# Side-chain edits in a minibinder against a CopZ zinc binding domain-containing protein

The target is a CopZ zinc binding domain-containing protein from Pseudomonadota.

Target sequence: MSTTTILHHIKEPWSWEENQQAYYFCDDPNCEVVYFGQDNTTIKASEVRTGVGIKEKNQNAMLCYCFGVSFSAAEENPEIKQFVTEKTRGGICACEYRNPSGKCCLKDFPK

Starting binder sequence: SNWKRAFRVRFGHLERYSDEDWDRILFDDLEFYLRLFERYQRENGDDSPALRRVMAKLRRRIAARQ

A model of the two together, with the target as the first chain:
């Protein structure tokens, strides 16, 4: 994953020593590690400023970080997905940086 | 350090956002970006009108939340 995304989410990016290696997002909801490198360096949730939605285990967890859409809000308001889709196509897409996973949030929206 | 990549990406977004975009976008990170931009300004000696303008918008929105 892009380290530019990691730099967007750590509390003090000016203090982080980025090594020339691959970095990964940890998607285990039961693990406090958010990012890790090939050298076993880890960045834990306590070092990340963003509430990472898959680790928060409730429906108030963040789904879309650009517009503050929770999983519960997306379920209650189907039109929200269309709004986010429109804004993403309109060129104000920040999902790849604002989502701590570095992925577009649209695929996580309920149908 | 590579933290200035995060500055360049986010500053580019904030500079291009319309007033409508500023009203619609959740900013749970205003203080973080203000600190980031202040550090960039300090380290690079950058005092451009665009940087001042975006930082003023950040400060104004932080004040409005209180």
């Amino acid at each position: 994953m892009s380290t530019t995304t990691i730099l967007h989410h750590i509390k003090e990016p000016w203090s982080w020593e980025e090594n020339q290696q691959a970095y990964y997002f940890c998607d285990d909801p039961n693990c406090e590690v958010v990012y890790f490198g090939q050298d076993n360096t880890t960045i834990k949730a306590s070092e990340v400023r963003t509430g990472v939605g898959i680790k928060e285990k409730n429906q108030n967890a963040m789904l879309c970080y650009c517009f503050g859409v929770s999983f519960s809000a997306a379920e209650e308001n189907p039109e929200i997905k269309q709004f986010v889709t429109e804004k993403t196509r309109g060129g104000i897409c920040a999902c790849e940086y604002r989502n701590p996973s570095g992925k577009c949030c649209l695929k996580d929206f309920p149908k | 350090s590579n933290w200035k990549r995060a500055f360049r990406v986010r500053f580019g977004h904030l500079e291009r956002y319309s007033d409508e975009d500023w009203d619609r976008i959740l900013f749970d990170d205003l203080e973080f970006y203000l600190r980031l931009f202040e550090r960039y300004q300090r380290e690079n000696g950058d005092d451009s009108p665009a940087l001042r303008r975006v930082m003023a918008k950040l400060r104004r929105r932080i004040a409005a939340r209180q």

All structures and outcomes are computed rather than measured, so each verdict on binding is a prediction.

## 1. Position 22

Changing W to Y at position 22, in the binder's second helix, scores about level with the starting design. Neither ring makes steady contact with the target, which may explain the indifference, although binder Y33 loses its hydrogen bond to target R49. The starting design remains the baseline.

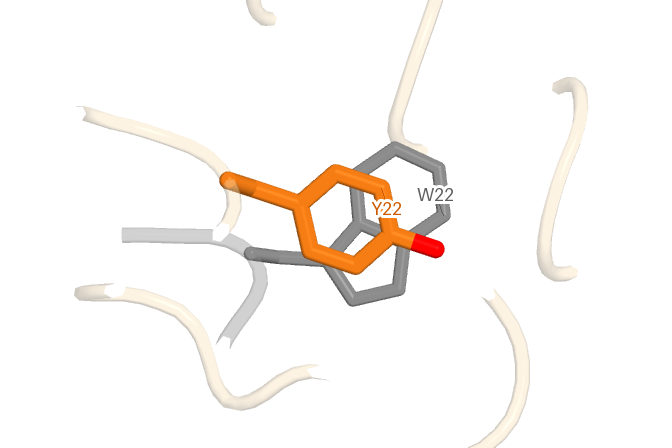
The W to Y edit at binder position 22, old side chain in gray and new in orange, with no target residue (blue in the close-ups) near enough to be drawn. In every panel, a dashed line is a polar contact in that particular model; the discussion ignores those that don't recur across predictions.

## 2. Positions 2, 10, 17 and 25

This variant combines N to S at position 2 and R to F at position 10, both in the first helix, with two loop edits, Y to M at position 17 and I to L at position 25. It scores above the baseline and replaces it.

Binder R10 lies close to target R98, a like charge, whereas F10 packs against target H8 and Y97. Trading repulsion for ring packing is a plausible benefit, though no edit is isolated here. Binder S2 keeps the hydrogen bond to target E18 without the packing, and M17 gives up the tyrosine's contact with target I92. Binder position 25 moves from target F67 to C66 and I92.

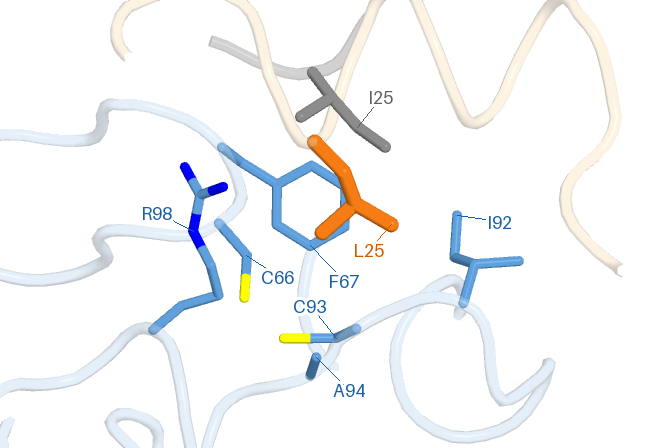
The I to L edit at binder position 25, with target C66, F67, I92 and R98 among the residues drawn.

## 3. Position 32

The calculation strongly disfavors F to E at position 32, in the third helix. In the baseline, the binder's phenylalanine rests against target P13 and R49; with glutamate, no reliable bound arrangement emerges. A carboxylate might seem a good partner for R49, but the site appears to need a broad nonpolar surface instead. F32 stays.

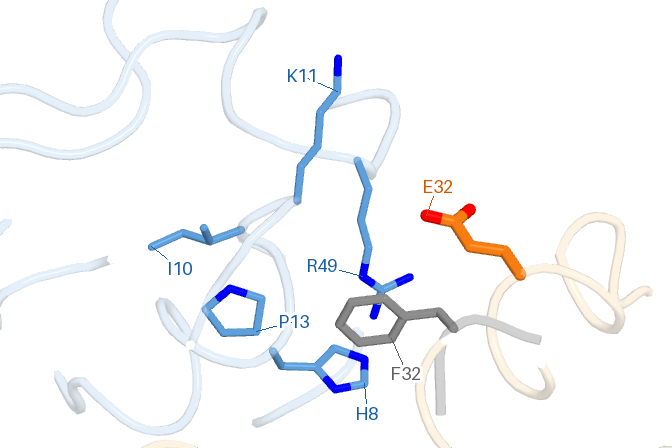
The F to E edit at binder position 32, shown with target H8, I10, K11, P13 and R49.

## 4. Position 26

With L to P at position 26, in the loop before the third helix, the variant scores far above the baseline and takes its place. The leucine only grazes target R98 and the proline only grazes target Y65, so local contacts do not explain the gain.

Proline restricts the backbone and may set the loop so that the helices seat differently. Consistent with this, binder S2 now packs against target E18, binder R5 forms a salt bridge with E18, and binder A6 shifts from target T4 to L7. Binder F7 leaves target L7 and H8.

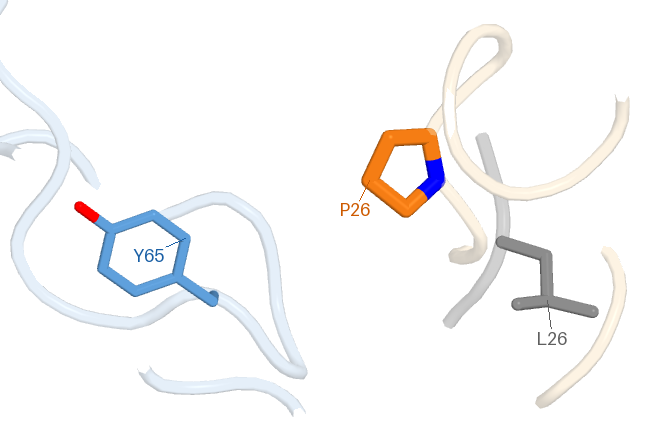
The L to P edit at binder position 26 near target Y65, with the old binder superimposed on the new pose.

## 5. Position 13

The score is essentially unchanged by H to N at position 13, in the first helix. Both side chains hydrogen bond to target Y97 and pack against it, so the amide seems an adequate substitute for the imidazole ring. The baseline keeps H13.

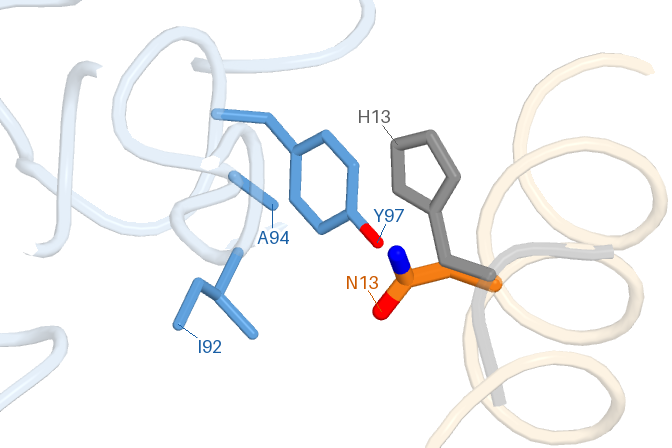
The H to N edit at binder position 13, beside target I92, A94 and Y97.

## 6. Positions 10, 17, 20 and 24

The edits are F to Y at position 10, M to R at position 17 and, in the second helix, E to Q at position 20 and R to S at position 24. Together they score about the same as the baseline, and none is kept.

Binder Y10 preserves the packing on target T4, H8 and Y97 and adds hydrogen bonds to the backbone of T4 and H8. Against that, binder R17 brings a positive charge near target R98, Q20 loses the salt bridge to target K87, and S24 no longer packs against target F67. Gains and losses may cancel, or each may be small.

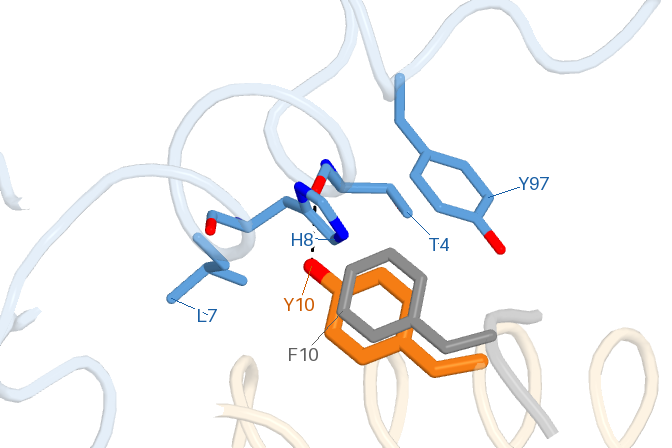
The F to Y edit at binder position 10, with target T4, L7, H8 and Y97.

## 7. Position 25

Replacing L with E at position 25 scores below the baseline. The loop leucine has little contact with target R98, while the glutamate forms a salt bridge to it. Meanwhile binder V9 and F10 lose target T4, binder R5 loses its salt bridge to target E18, and binder F7 settles against target L7, H8 and P13. The new charge pair seems to come at the cost of displacing the first helix. L25 is retained.

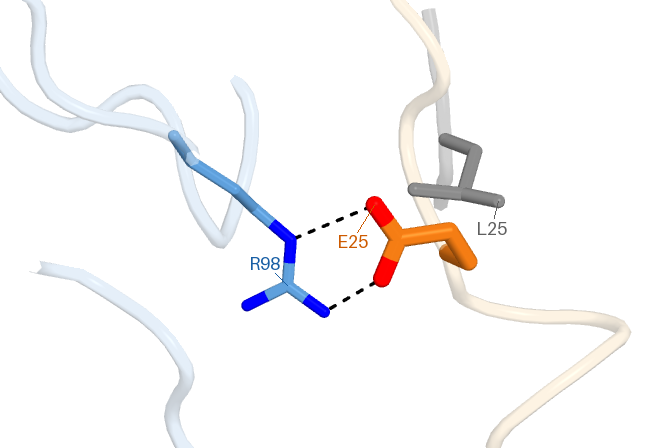
The L to E edit at binder position 25, next to target R98.

## 8. Positions 9, 24, 25 and 33

This variant carries V to T at position 9, R to G at position 24, L to I at position 25 and Y to R at position 33. It scores far below the baseline and is discarded.

No dependable pose is predicted, so only the old contacts are known. Binder V9, in the first helix, packs against target T4, and binder R24 against target F67; L25 only brushes target R98. Binder Y33, in the third helix, packs against and hydrogen bonds to target H8. An arginine there could be repelled by target R49 and R98, and glycine could loosen the second helix, but the effects cannot be separated.

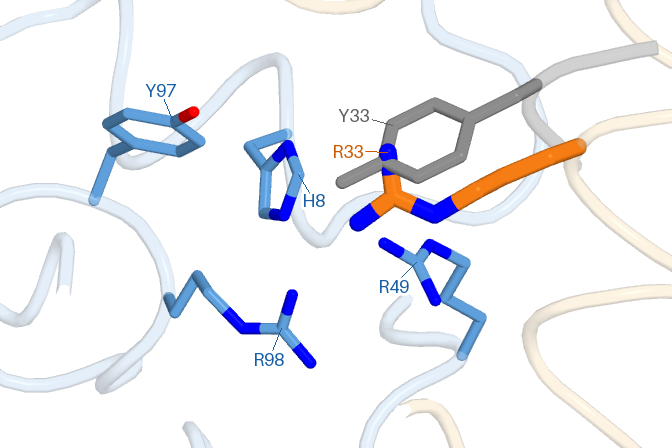
The Y to R edit at binder position 33, with target H8, R49, Y97 and R98.

## 9. Positions 10, 13, 26 and 33

Here the edits are F to T at position 10, H to L at position 13, P to L at position 26 and Y to T at position 33. The calculation disfavors the set by a wide margin, and the baseline stands.

Binder T10 hydrogen bonds to target Y97 but lacks the ring's packing, and T33 loses target H8. Binder L13 trades target Y97 for I92. Binder L26 packs against target F67 and G68, and its backbone hydrogen bonds to target C66 and R98. These added loop contacts apparently cannot offset the loss of the proline and the aromatic rings.

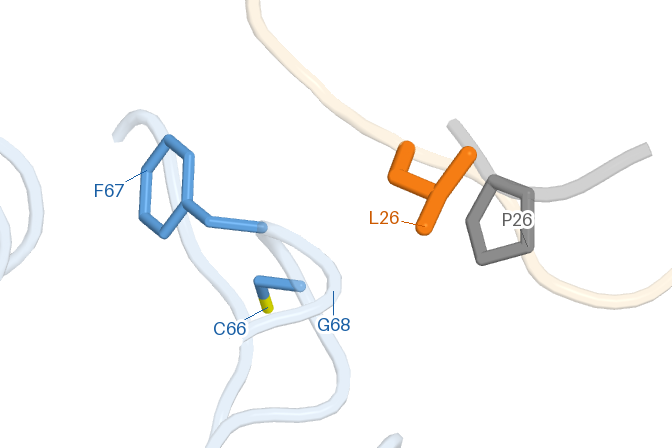
The P to L edit at binder position 26 near target C66, F67 and G68, with the old binder superimposed on the new pose.

## 10. Position 36

The edit L to Y at position 36, in the third helix, is neither favored nor disfavored. Both residues pack against target P13 and W14, suggesting that this patch accepts an aliphatic or an aromatic partner. L36 stays.

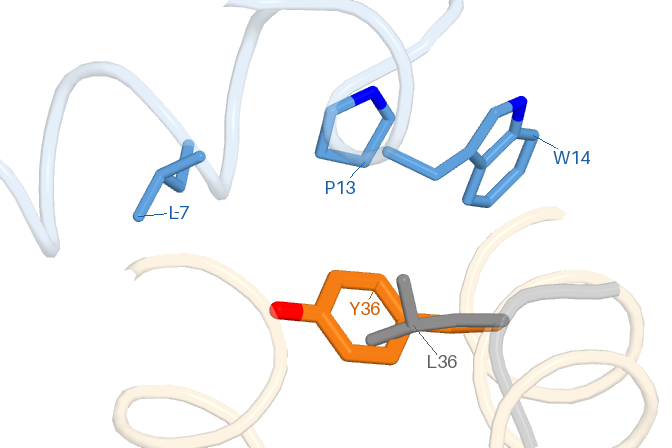
The L to Y edit at binder position 36, with target L7, P13 and W14.

## 11. Positions 24 and 31

The calculation favors R to Y at position 24 together with E to R at position 31, and this variant becomes the baseline. Binder R24 packs against target F67, whereas Y24 reaches both F67 and F83, an aromatic pair well suited to another ring. Binder R5 also gains a hydrogen bond to target T4.

Position 31, in the third helix, has no steady target contact before or after. The tyrosine is therefore the likelier contributor, though an effect of the charge reversal cannot be excluded.

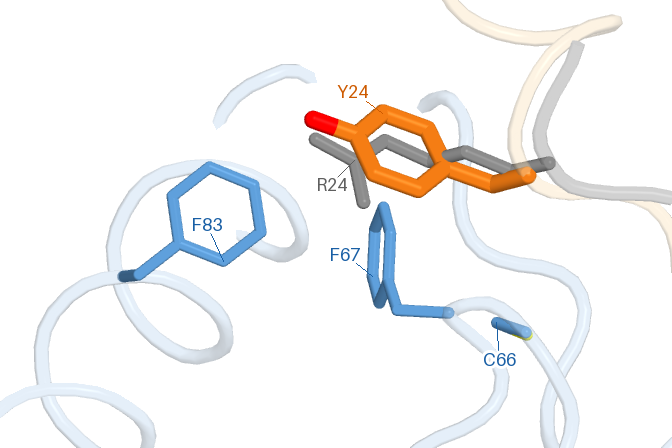
The R to Y edit at binder position 24, with target C66, F67 and F83.

## 12. Positions 6 and 39

Pairing A to L at position 6, in the first helix, with R to I at position 39, in the third, scores on a par with the baseline. Binder L6 extends the alanine's contact with target L7 to H8 and P13, and I39 packs against target W14 as the arginine does. However, binder F10 loses target T4 and binder H13 loses its hydrogen bond to target Y97. The extra bulk may simply redistribute contacts. Neither edit is kept.

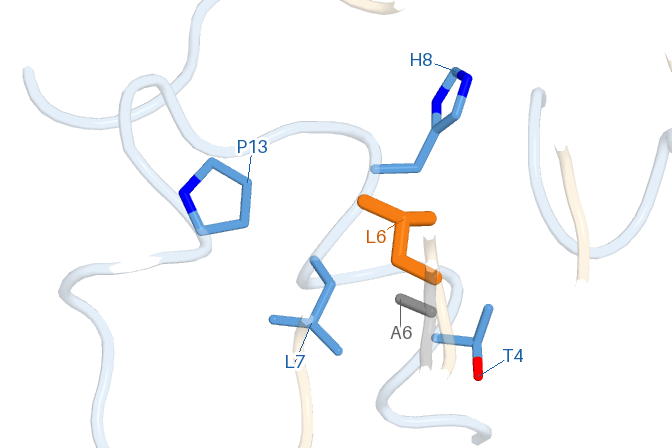
The A to L edit at binder position 6, with target T4, L7, H8 and P13.

## 13. Positions 10 and 39

A variant with F to T at position 10 and R to V at position 39 scores far below the baseline and is dropped. Binder T10 offers a hydrogen bond to target H8 in place of packing across T4, H8 and Y97. The hydrogen bond from binder H13 to target Y97 and the salt bridge from binder D28 to target R49 also disappear.

Binder V39 still contacts target W14, and the similar isoleucine is tolerated in variant 12. This points to the missing ring at position 10, without isolating it.

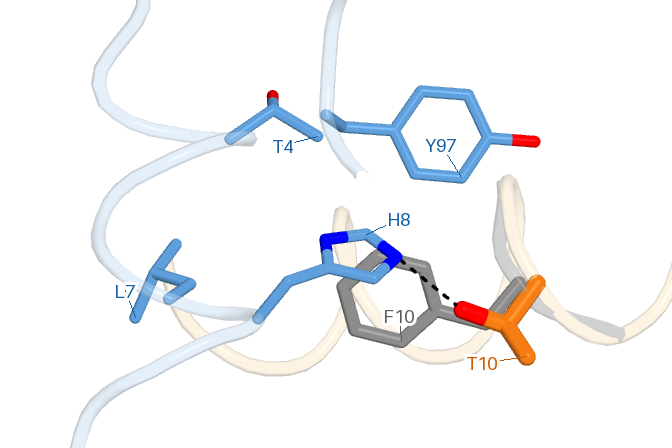
The F to T edit at binder position 10, with target T4, L7, H8 and Y97.

## 14. Positions 3, 10, 25 and 29

The edits are W to F at position 3, F to L at position 10, L to N at position 25 and D to Y at position 29. The combination is heavily disfavored, leaving the baseline unchanged.

In the first helix, binder F3 keeps target W14 but loses P13, and L10 retains only target H8. Binder N25 hydrogen bonds to target R98, while Y29, in the third helix, packs against target H8 and R98 and bonds to the R98 backbone. Neither binder position 28 nor 29 now forms a salt bridge with target R49. Thinner packing and lost charge pairing may both contribute.

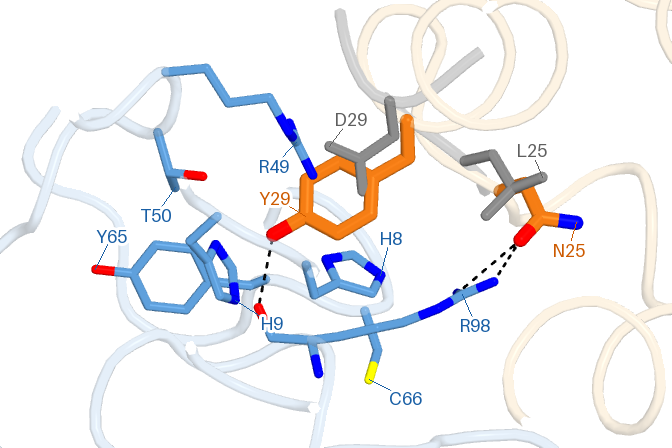
The D to Y edit at binder position 29 and L to N at position 25, with target H8, R49, Y65 and R98 among the residues drawn.

## 15. Positions 13, 17, 24 and 25

Combining H to N at position 13, M to Y at position 17, Y to R at position 24 and L to I at position 25 scores below the baseline, which is retained. Binder N13 keeps the hydrogen bond to target Y97 but loses A94. Binder Y17 gains a hydrogen bond to target R98, which I25, like the leucine, scarcely contacts.

Binder R24 still lies against target F67 and F83, perhaps less favorably than a ring, and binder D28 loses its salt bridge to target R49. The contacts do not single out a cause.

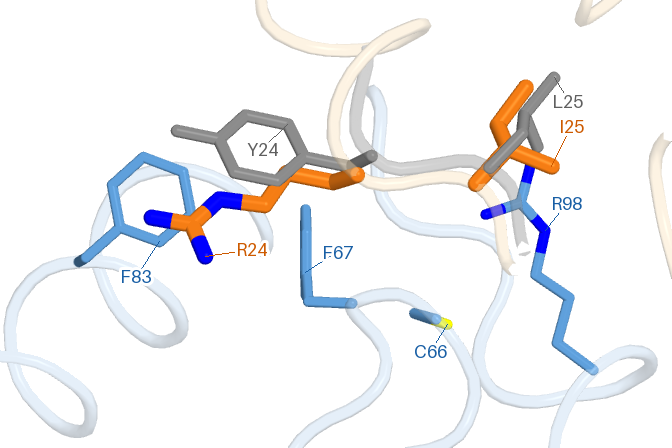
The Y to R edit at binder position 24 and L to I at position 25, with target C66, F67, F83 and R98.

## 16. Position 13

On the current baseline, H to N at position 13 alone makes no appreciable difference to the score. Binder N13 keeps the hydrogen bond to target Y97 and packs there rather than on A94, while binder R5 loses its bond to target T4. This suggests that the decline in variant 15 involves the other edits. H13 remains.

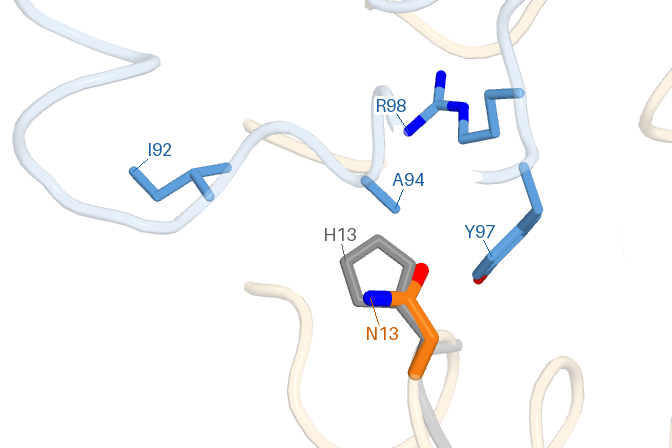
The H to N edit at binder position 13, with target I92, A94, Y97 and R98.

## 17. Position 36

Applied to the current baseline, L to Y at position 36 again scores level and is not adopted. Packing against target P13 and W14 persists. Binder R5 loses its hydrogen bonds to target T3 and T4, and binder A6 loses target L7, which suggests that these contacts carry little weight.

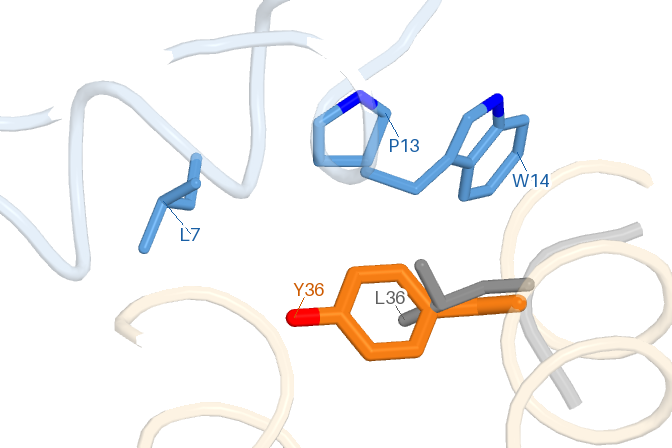
The L to Y edit at binder position 36, beside target L7, P13 and W14.

## 18. Positions 25 and 29

The calculation disfavors L to Y at position 25 combined with D to Y at position 29, so neither is carried forward. Unlike the leucine, binder Y25 packs against and hydrogen bonds to target R98. Binder Y29 contacts target H8, Y65 and R98, replacing the aspartate's salt bridge to target R49.

In the first helix, binder V9 loses target Y97 and binder R5 loses target T3 and T4. As in variants 7 and 14, closer engagement of target R98 accompanies a lower score, possibly because it disturbs contacts elsewhere.

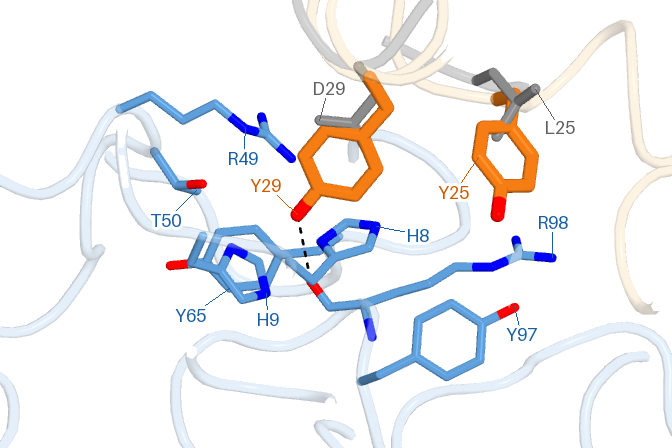
The D to Y edit at binder position 29 and L to Y at position 25, with target H8, R49, Y65 and R98 among the residues drawn.

## 19. Position 5

Reversing a charge in the first helix, R to E at position 5, scores about the same as the baseline. Binder R5 hydrogen bonds to target T3 and T4 and forms a salt bridge with E18; E5 makes no steady contact, and binder S2 stops packing against E18. These polar interactions may be worth little because water competes for them. The baseline keeps R5.

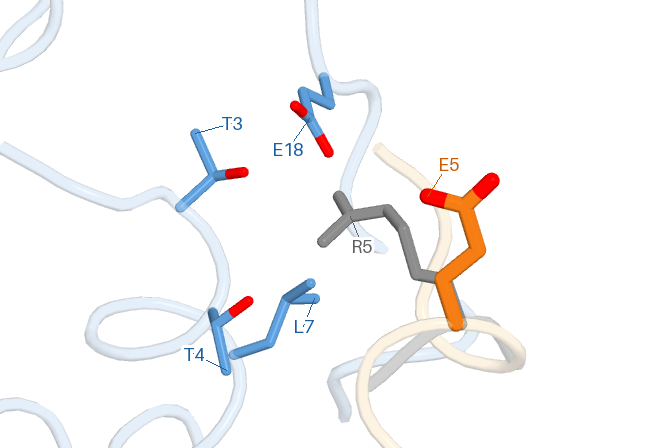
The R to E edit at binder position 5, with target T3, T4, L7 and E18.

## Final design and what the target favors

The best design is variant 11, which scores far above the start and has a confidently predicted interface. It carries the edits of variants 2, 4 and 11, giving binder S2, F10, M17, Y24, L25, P26 and R31.

Final binder sequence: SSWKRAFRVFFGHLERMSDEDWDYLPFDDLRFYLRLFERYQRENGDDSPALRRVMAKLRRRIAARQ

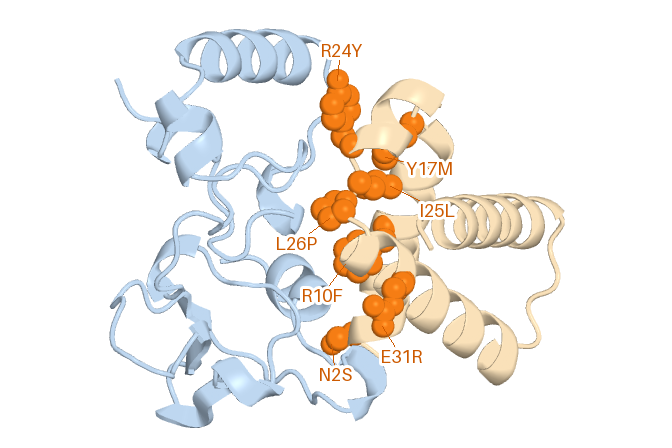
The whole final complex, target in pale blue and binder in pale orange, with side chains that differ from the start as orange spheres.

The predictions favor aromatic side chains on the target's ring-rich patches. Binder F32, against target H8, P13 and R49, has the most direct support. An aromatic at binder position 10, across target T4, H8 and Y97, and a tyrosine at position 24, on target F67 and F83, are supported by combined edits. So, less firmly, are binder W3 on target P13 and W14 and binder Y33 on target H8. Proline at binder position 26 is strongly favored, probably for loop shape.

Binder D28 and D29 pair with target R49, and the predictions favor keeping them, although neither is edited alone. There is latitude elsewhere: binder position 13 accepts H or N against target Y97, position 36 takes L or Y against target P13 and W14, and the polar contacts of binder R5 appear dispensable.

The calculation argues against glutamate at binder position 32, smaller side chains at positions 10 and 33, and replacing binder L25 to reach target R98. An added hydrogen bond or salt bridge does not reliably improve predicted binding when the surrounding packing is lost.